A binder for this site on a Burkholderiaceae lysozyme had to cover a mostly polar surface with little exposed hydrocarbon to bury. Helices and neighbouring loops presented a mixture of acidic, basic and neutral side chains, and any polar group stripped of its water would need a partner in return. Nothing here rests on a binding measurement; the structures and the effects were all predicted.

The target sequence was: MAVNNLIASQSCVDRIKATEELRLVGYLCPAGVPTDGWGHTGPEVRVGRQITLATAQANFDGDLYRKAEQPILNSVKVPLNQNQFDALVSLVFNIGAGNFASSTLLQKLNNRDYAGAAGQFLVWNKVRDPHTKQLVVSNGLSARRAAEKATFETAVA

The starting binder, a miniprotein of 65 residues, was: MDEKDFEKYLKKFYRYLIRYLYEKFKKSKKGKKSSYKSFQKIADKLYKIYQKFLKKFKKIFFKKQ

Here is the predicted structure of the unmutated complex.
Amino acid sequence: MAVNNLIASQSCVDRIKATEELRLVGYLCPAGVPTDGWGHTGPEVRVGRQITLATAQANFDGDLYRKAEQPILNSVKVPLNQNQFDALVSLVFNIGAGNFASSTLLQKLNNRDYAGAAGQFLVWNKVRDPHTKQLVVSNGLSARRAAEKATFETAVA
Amino acid sequence: MDEKDFEKYLKKFYRYLIRYLYEKFKKSKKGKKSSYKSFQKIADKLYKIYQKFLKKFKKIFFKKQ
């Protein structure tokens, strides 16, 4: 049975959407994957096919749940407040449920080491350089991780 | 409750319905093979109903004096 029963706040949703361009006509992302909406992929996506805003919204809500909210609710065994949950949703949506499941962050969090878990946000700040194939620090990701850490550490009023 | 608060709560309720629908679909045998086509059809209709309800409610209860 899950310890937490939370849903990402609207401000969290808005911030995640701001990191994604809304595209209502399907296209190929740089990795060659058919994509539409807010970064939505799947076997039903067709390059050149137009979807409605309603469909894009429903797909985003489903993706947010499947990719981030559900993994957090299933794997975090300690109480979270709304700010902690929002921060984790933003992180996990970006890094993926697999990386989260094996993370030091999750391990520390489940040992009730909230401060240690907060620090672990900062380690997820690298991207693979497409030319060298090496992991390099992204200033954009570093800034995002710091903001997420700050959100995680903000007391709920 | 003002109009922003109402919109916020209604949107949160809609998102809980999407979560519930996803869980029911995932537990069904069809969820593994149909991908998300059936889920998306129902979710799209639910989004449109939510938007229609929000618009009508705001018109009835939050019109200016």
């Amino acid at each position: 049975m899950a310890v937490n029963n939370l849903i990402a706040s609207q401000s969290c949703v808005d911030r995640i959407k701001a990191t994604e361009e809304l595209r209502l006509v399907g296209y190929l992302c740089p990795a060659g994957v058919p994509t539409d909406g807010w970064g939505h992929t799947g076997p039903e996506v067709r390059v050149g096919r137009q979807i409605t805003l309603a469909t894009a919204q429903a797909n985003f809500d489903g993706d947010l749940y499947r990719k981030a909210e559900q993994p957090i609710l299933n794997s975090v065994k300690v109480p979270l407040n709304q700010n902690q949950f929002d921060a984790l949703v933003s992180l996990v949506f970006n890094i993926g449920a697999g990386n989260f499941a094996s993370s030091t962050l999750l391990q520390k969090l489940n040992n009730r080491d909230y401060a240690g878990a907060a620090g672990q946000f900062l380690v997820w700040n690298k991207v693979r350089d497409p030319h060298t194939k090496q992991l390099v620090v992204s200033n954009g990701l570093s800034a995002r991780r710091a903001a997420e850490k700050a959100t995680f550490e903000t007391a709920v009023a | 409750m003002d109009e922003k608060d109402f919109e916020k709560y209604l949107k949160k309720f809609y998102r809980y319905l999407i979560r519930y629908l996803y869980e029911k679909f995932k537990k069904s045998k069809k969820g593994k093979k149909s991908s998300y086509k059936s889920f998306q059809k129902i979710a799209d209709k639910l989004y449109k109903i939510y938007q229609k309800f929000l618009k009508k409610f705001k018109k009835i209860f939050f019109k200016k004096q």

It met the target with two helices. The first ran past the target's I7, Q10, D61, Y65 and E69, and the second reached the target's T52, A54 and T55. Each mutant carried a single edit to the best design so far, initially this starting sequence.

The run began with Q40->N in the binder's second helix, where the glutamine only grazed the target's E44 and N59. Predicted affinity following the edit turned out essentially unchanged. The shorter amide hydrogen-bonded to E44, but the binder's D44 lost its bond to the target's T52, and gains and losses may have cancelled. The glutamine stayed.

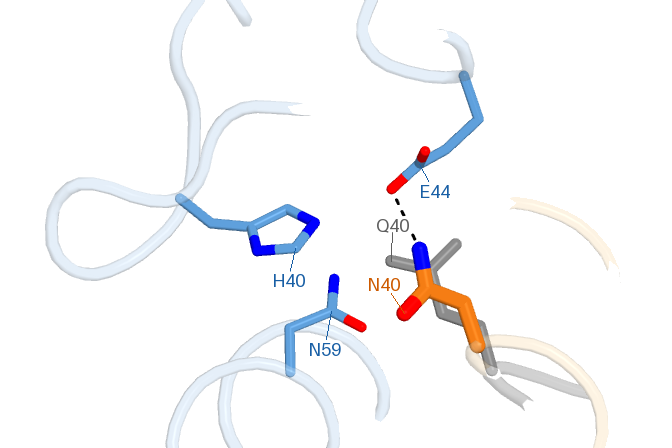
Q40->N near the target's H40, E44 and N59, with the old side chain gray, the new one orange and target residues blue. Throughout, dashed lines are the polar contacts of just the one model drawn; some don't hold up in repeat predictions, and the text doesn't count them.

In the first helix, Y16->P replaced a tyrosine that rested on the target's I7. This variant was predicted to bind the target worse, and it was dropped. No reliable pose emerged. Proline lacks the backbone NH that a helix needs, so it probably disturbed the helix as well as removing the aromatic ring.

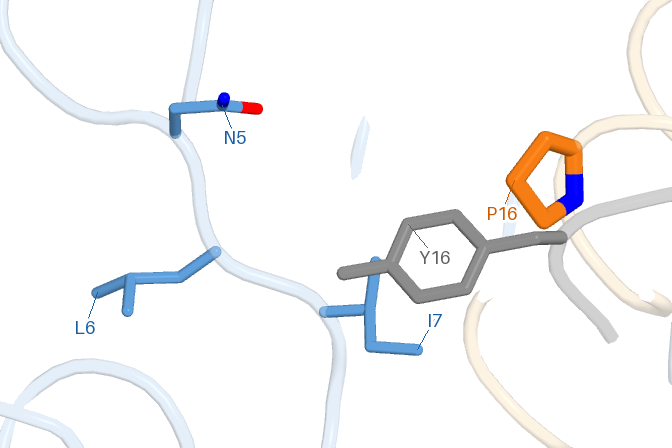
Y16->P beside the target's N5, L6 and I7.

K26->I changed a lysine late in the first helix that just brushed the target's Q70. Computed affinity after the edit stood above that of the best design so far, and I26 was carried forward. The isoleucine made no persistent target contact, although the binder's K33 now lay against the target's E44, and its Y36 against P43. The benefit was presumably indirect, perhaps through how the second helix was seated.

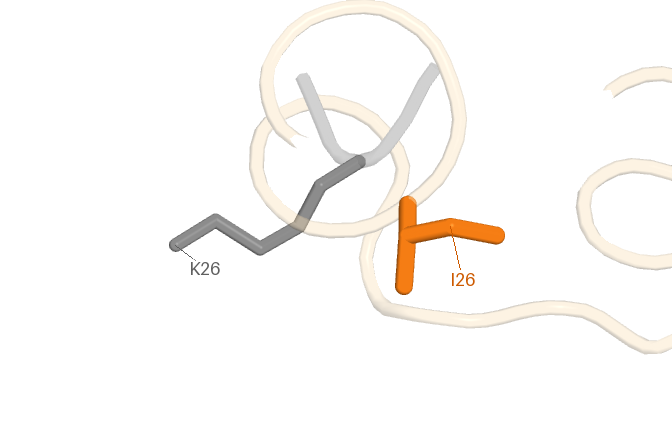
K26->I, with the old binder laid onto the new pose and no target residue close enough to be drawn.

K32->T fell in the loop between the binder's helices, at a lysine in glancing contact with the target's P43. Predicted affinity turned out much higher, and T32 was kept. The threonine touched P43 just as lightly, while the binder's Y36 gained contact with the target's H40. That hardly explained so large a change; a shorter, less flexible residue may have helped to settle the loop.

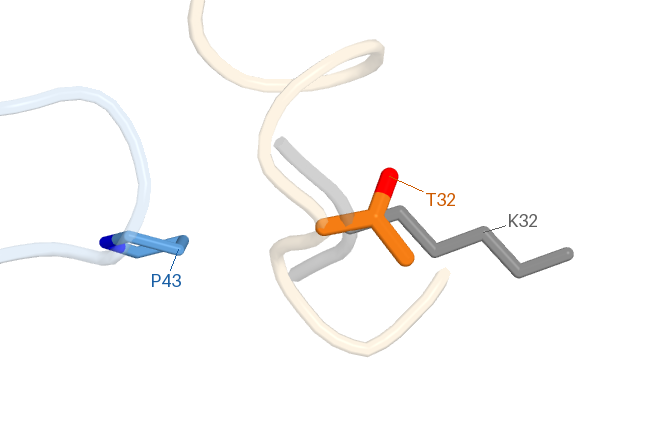
K32->T next to the target's P43.

Y16->L put an aliphatic side chain in place of the binder's tyrosine lying on the target's I7. The model had this variant binding worse, so the tyrosine stayed. Leucine still reached I7 and is comfortable in a helix. Taken with the proline, this suggested that the broad aromatic ring itself was useful, though the contacts did not show why.

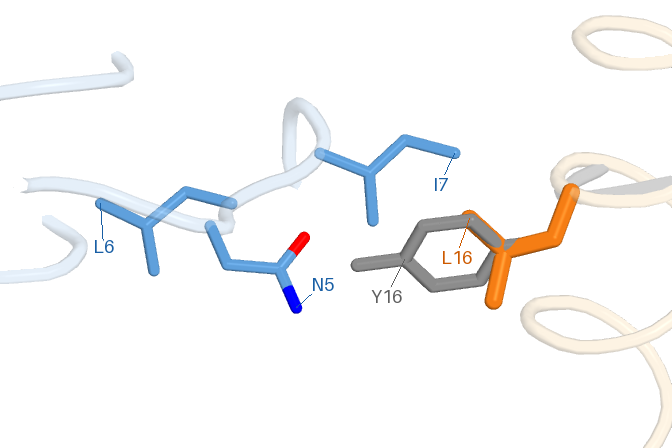
Y16->L with the target's N5, L6 and I7.

Y22->V shortened a first-helix residue that covered the target's G62, Y65 and R66 and hydrogen-bonded to R66. Expected affinity stood about level with that of the best design so far, and the edit was not adopted. Valine kept G62 and Y65 but let go of R66, which took a hydrogen bond from the binder's Y36 instead. That exchange, and a salt bridge from the binder's R15 to the target's E69, may have compensated.

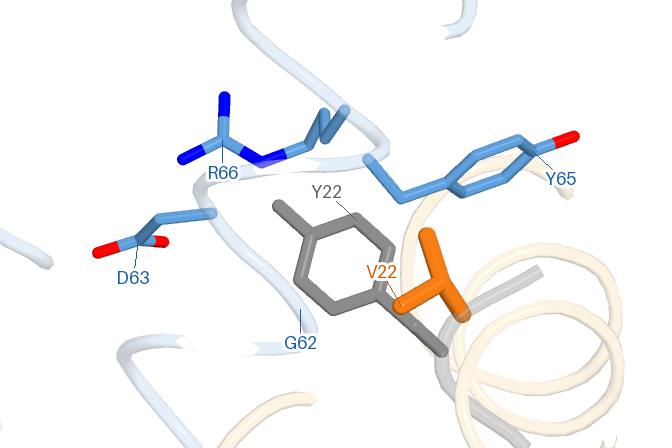
Y22->V among the target's G62, D63, Y65 and R66.

Earlier in the same helix, K11->T replaced a lysine that lay along the target's Q10 and hydrogen-bonded to it. Affinity in the model turned out lower, and the lysine was retained. Threonine scarcely reached Q10. It was probably too short for the gap, and its branched side chain is also less suited to a helix.

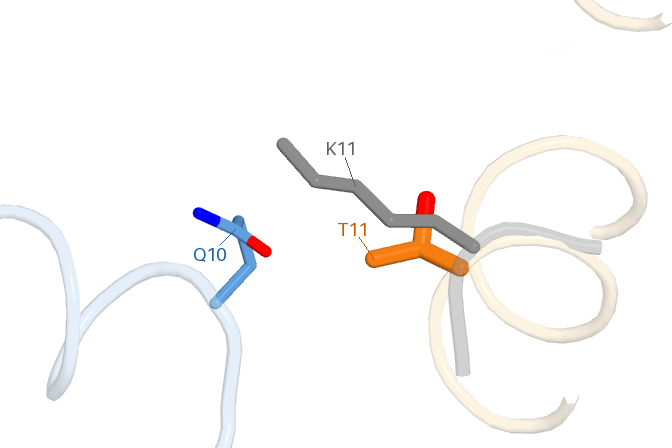
K11->T opposite the target's Q10.

R15->F altered a first-helix arginine that leaned on the target's I7 and hydrogen-bonded to the backbone of A8. This variant was predicted to bind far worse and was discarded. It gave no trustworthy pose to inspect, but a phenyl ring cannot donate a hydrogen bond, which was a likely handicap beside exposed backbone.

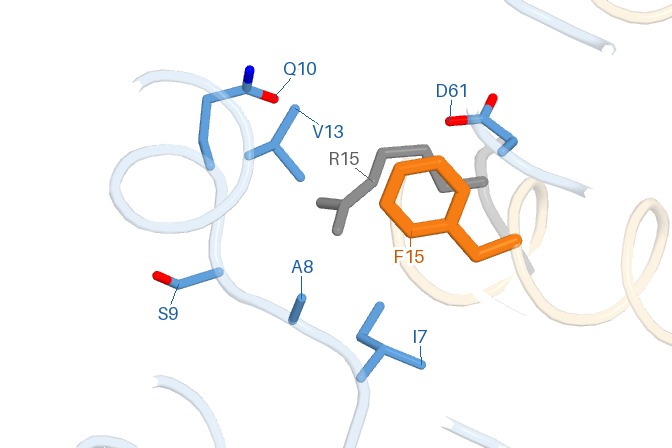
R15->F near the target's I7, A8, Q10 and D61.

R15->L offered a smaller hydrophobic residue in place of the same arginine, with its contacts to the target's I7 and A8. Computed affinity stood far below that of the best design so far, and arginine stayed. Leucine touched the target's I7 and D61 but made no bond to A8, and the binder's K12 came off I7. Hydrophobic contact apparently could not replace the arginine's polar end.

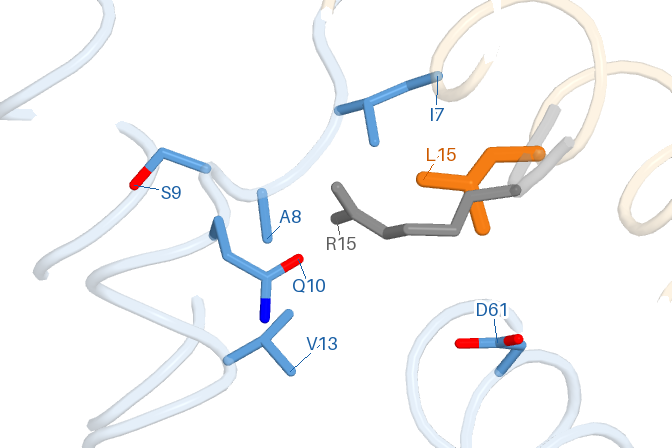
R15->L beside the target's I7, A8, Q10 and D61.

In the binder's second helix, D44->N neutralised an aspartate that hydrogen-bonded to the target's T52 and T55, including the backbone of T55. Predicted affinity following the edit turned out lower, and it was set aside. Asparagine still bonded to both threonines but lost the backbone interaction. A carboxylate accepts hydrogen bonds more strongly than an amide, which probably mattered at this cluster of donors.

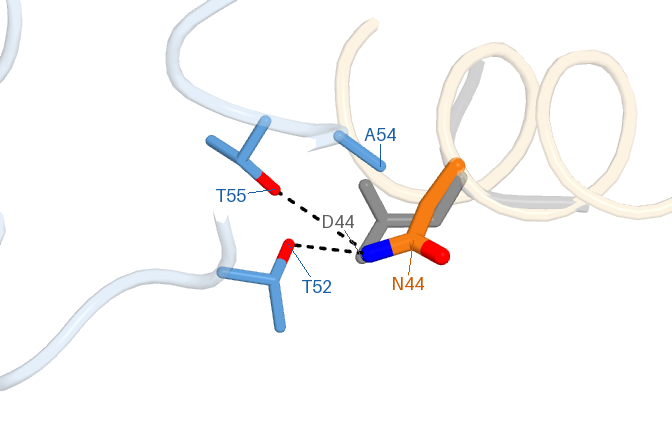
D44->N at the target's T52, A54 and T55.

D44->Y exchanged that aspartate, bonded to the target's T52 and T55, for a large aromatic residue. This one was expected to bind far worse and was also rejected. The tyrosine lay on the target's A54 with the threonine bonds gone, and the binder's I18 and F39 both left the target's A58. The site seemed to need a compact acceptor, which asparagine partly supplied and tyrosine did not.

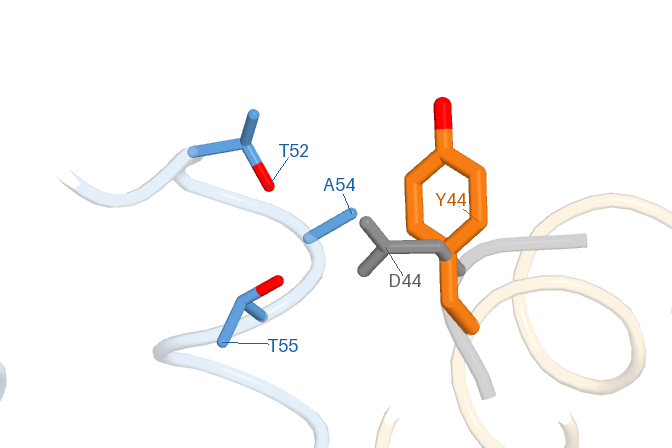
D44->Y with the target's T52, A54 and T55.

R19->F took a first-helix arginine that hydrogen-bonded to the backbone of the target's L6, lay across I7 and Y65, and formed a salt bridge with E69. Modelled affinity stood below that of the best design so far, so R19 remained. The phenylalanine settled on the target's Y65 and R66, and the pose shifted, taking the binder's R15 off A8 and its Y16 off I7. The arginine's polar contacts had probably held the helix in register.

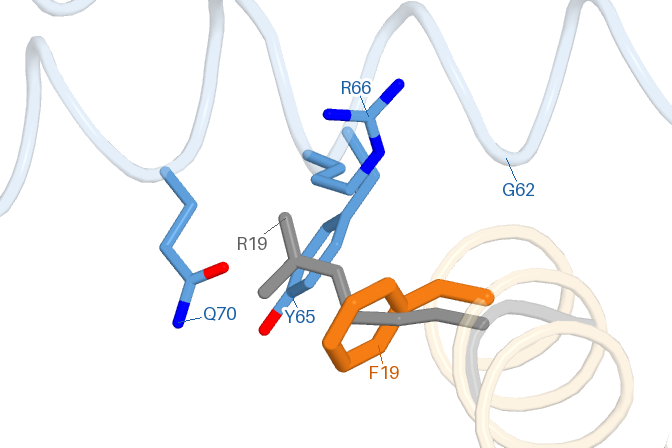
R19->F near the target's G62, Y65, R66 and Q70, with the old binder laid onto the new pose.

Y36->R changed a second-helix tyrosine that sat against the target's H40, P43 and E44. Predicted affinity turned out much lower, and the tyrosine was kept. Arginine still touched P43 and formed a salt bridge with E44, but it lost H40 and brought positive charge close to the target's R66. That repulsion and the missing ring likely outweighed the new ion pair.

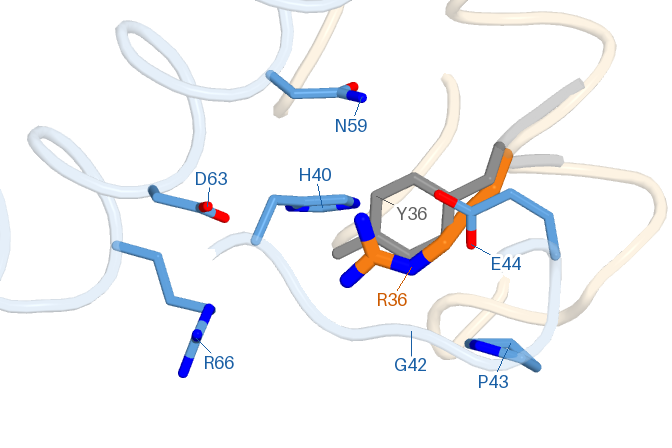
Y36->R among the target's H40, P43, E44 and R66.

Further along the second helix, A43->F enlarged an alanine that only just met the target's A58. The prediction for this variant was far weaker binding, and it was dropped. The ring did contact A58, but the binder's I18 lost that same residue, its Q40 left the target's N59, and its K27 lost a hydrogen bond to the target's Q70. The extra bulk probably wedged the surfaces apart.

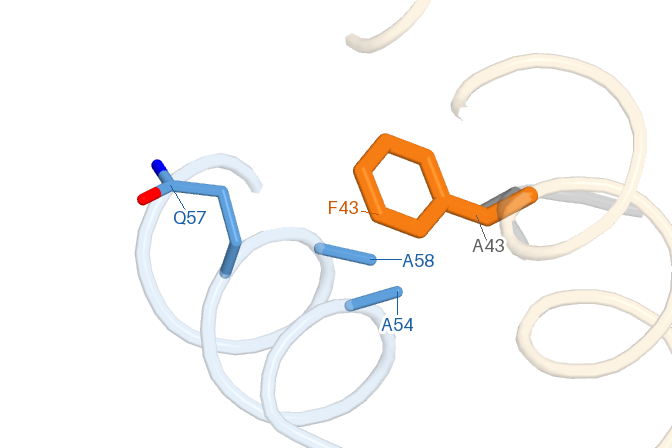
A43->F facing the target's A54, Q57 and A58.

R15->Q placed a neutral polar side chain where the binder's arginine met the target's I7 and the backbone of A8. Expected affinity stood far below that of the best design so far, and R15 again stayed. No dependable pose was found. Since glutamine can donate hydrogen bonds yet fared badly like phenylalanine and leucine, the position seemed to need arginine's reach, its charge, or both.

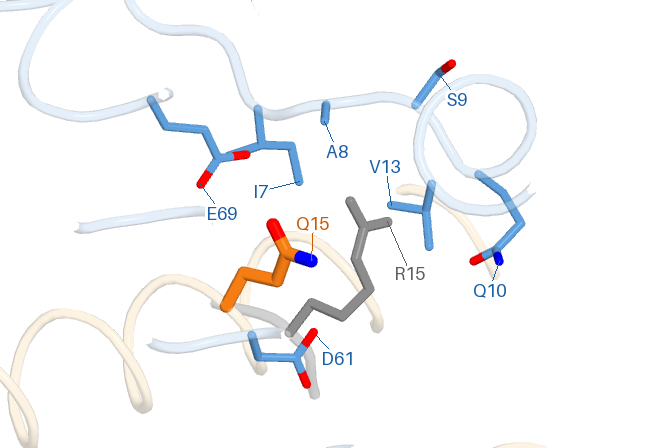
R15->Q near the target's I7, A8, D61 and E69.

I18->N made a polar residue of a first-helix isoleucine that pressed on the target's A58 and D61. Computed affinity following the edit turned out higher, and N18 was carried forward. Asparagine kept both contacts and added a hydrogen bond to D61, plausibly satisfying a carboxylate that isoleucine had merely covered. The binder's R15 also moved off the target's I7 to touch D61 and bond to Q10, and its Y14 reached the target's Q57.

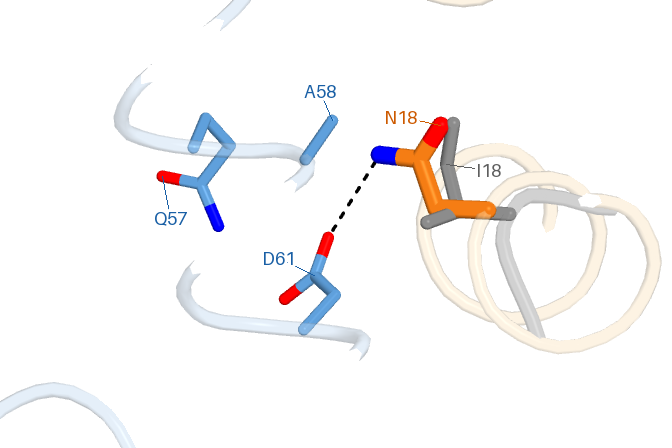
I18->N against the target's Q57, A58 and D61.

Q40->E put a charge on the binder's glutamine, which by then hydrogen-bonded to the target's E44 and N59 and rested against E44 and T55. This variant was predicted to bind about the same, and the glutamine was retained. Glutamate formed a salt bridge with the target's R49, but it gave up those hydrogen bonds and sat near the like charge of E44. The effects probably offset one another.

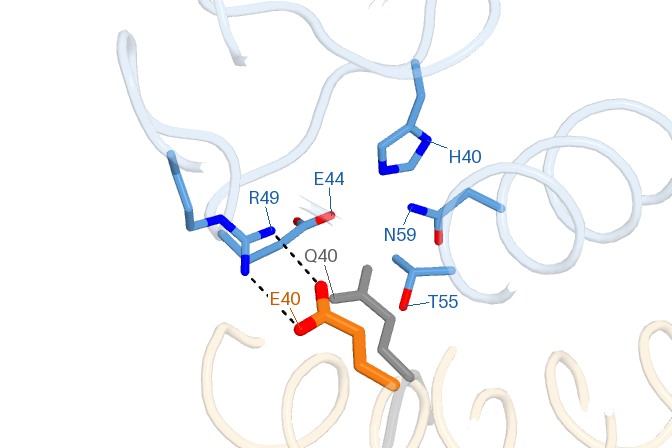
Q40->E near the target's E44, R49, T55 and N59.

The best design overall combined K26->I, K32->T and I18->N. It was predicted to bind far better than the starting design, with a confidently modelled interface.

Its sequence was: MDEKDFEKYLKKFYRYLNRYLYEKFIKSKKGTKSSYKSFQKIADKLYKIYQKFLKKFKKIFFKKQ

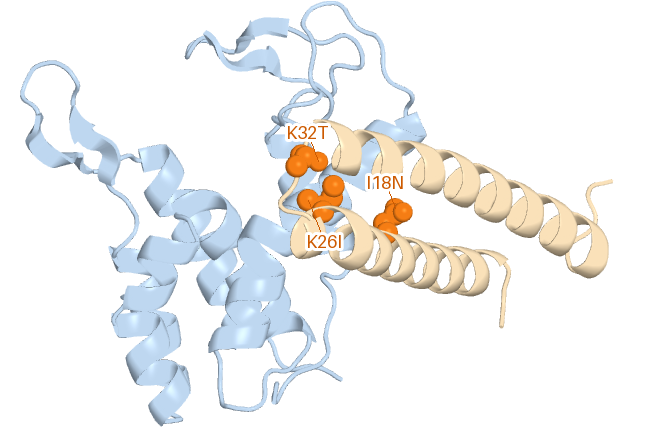
The whole final complex, with the target pale blue, the binder pale orange and the side chains that differ from the start as orange spheres.

For this target, the predictions favored well-placed polar groups supported by a few aromatic rings. In the binder's first helix they called for R15, bonding to the target's A8 backbone and Q10, and R19, spanning the target's L6 backbone and E69. They also preferred the long K11 at the target's Q10, the aromatic Y16 on I7, and a small amide at binder position 18 to pair with D61. In the second helix they favored the ring of Y36 against the target's H40, P43 and E44, the carboxylate of D44 at the target's T52 and T55, and a small residue at position 43.

Binder positions 22 and 40 tolerated the replacements tried. At the margin, isoleucine at binder position 26 and threonine at 32 were preferred to lysine, apparently for indirect reasons. The things to avoid, as modelled, were replacing the two arginines or the aspartate with uncharged residues, proline within the first helix, bulk at position 43 opposite the target's A58, and positive charge at position 36 beside the target's R66.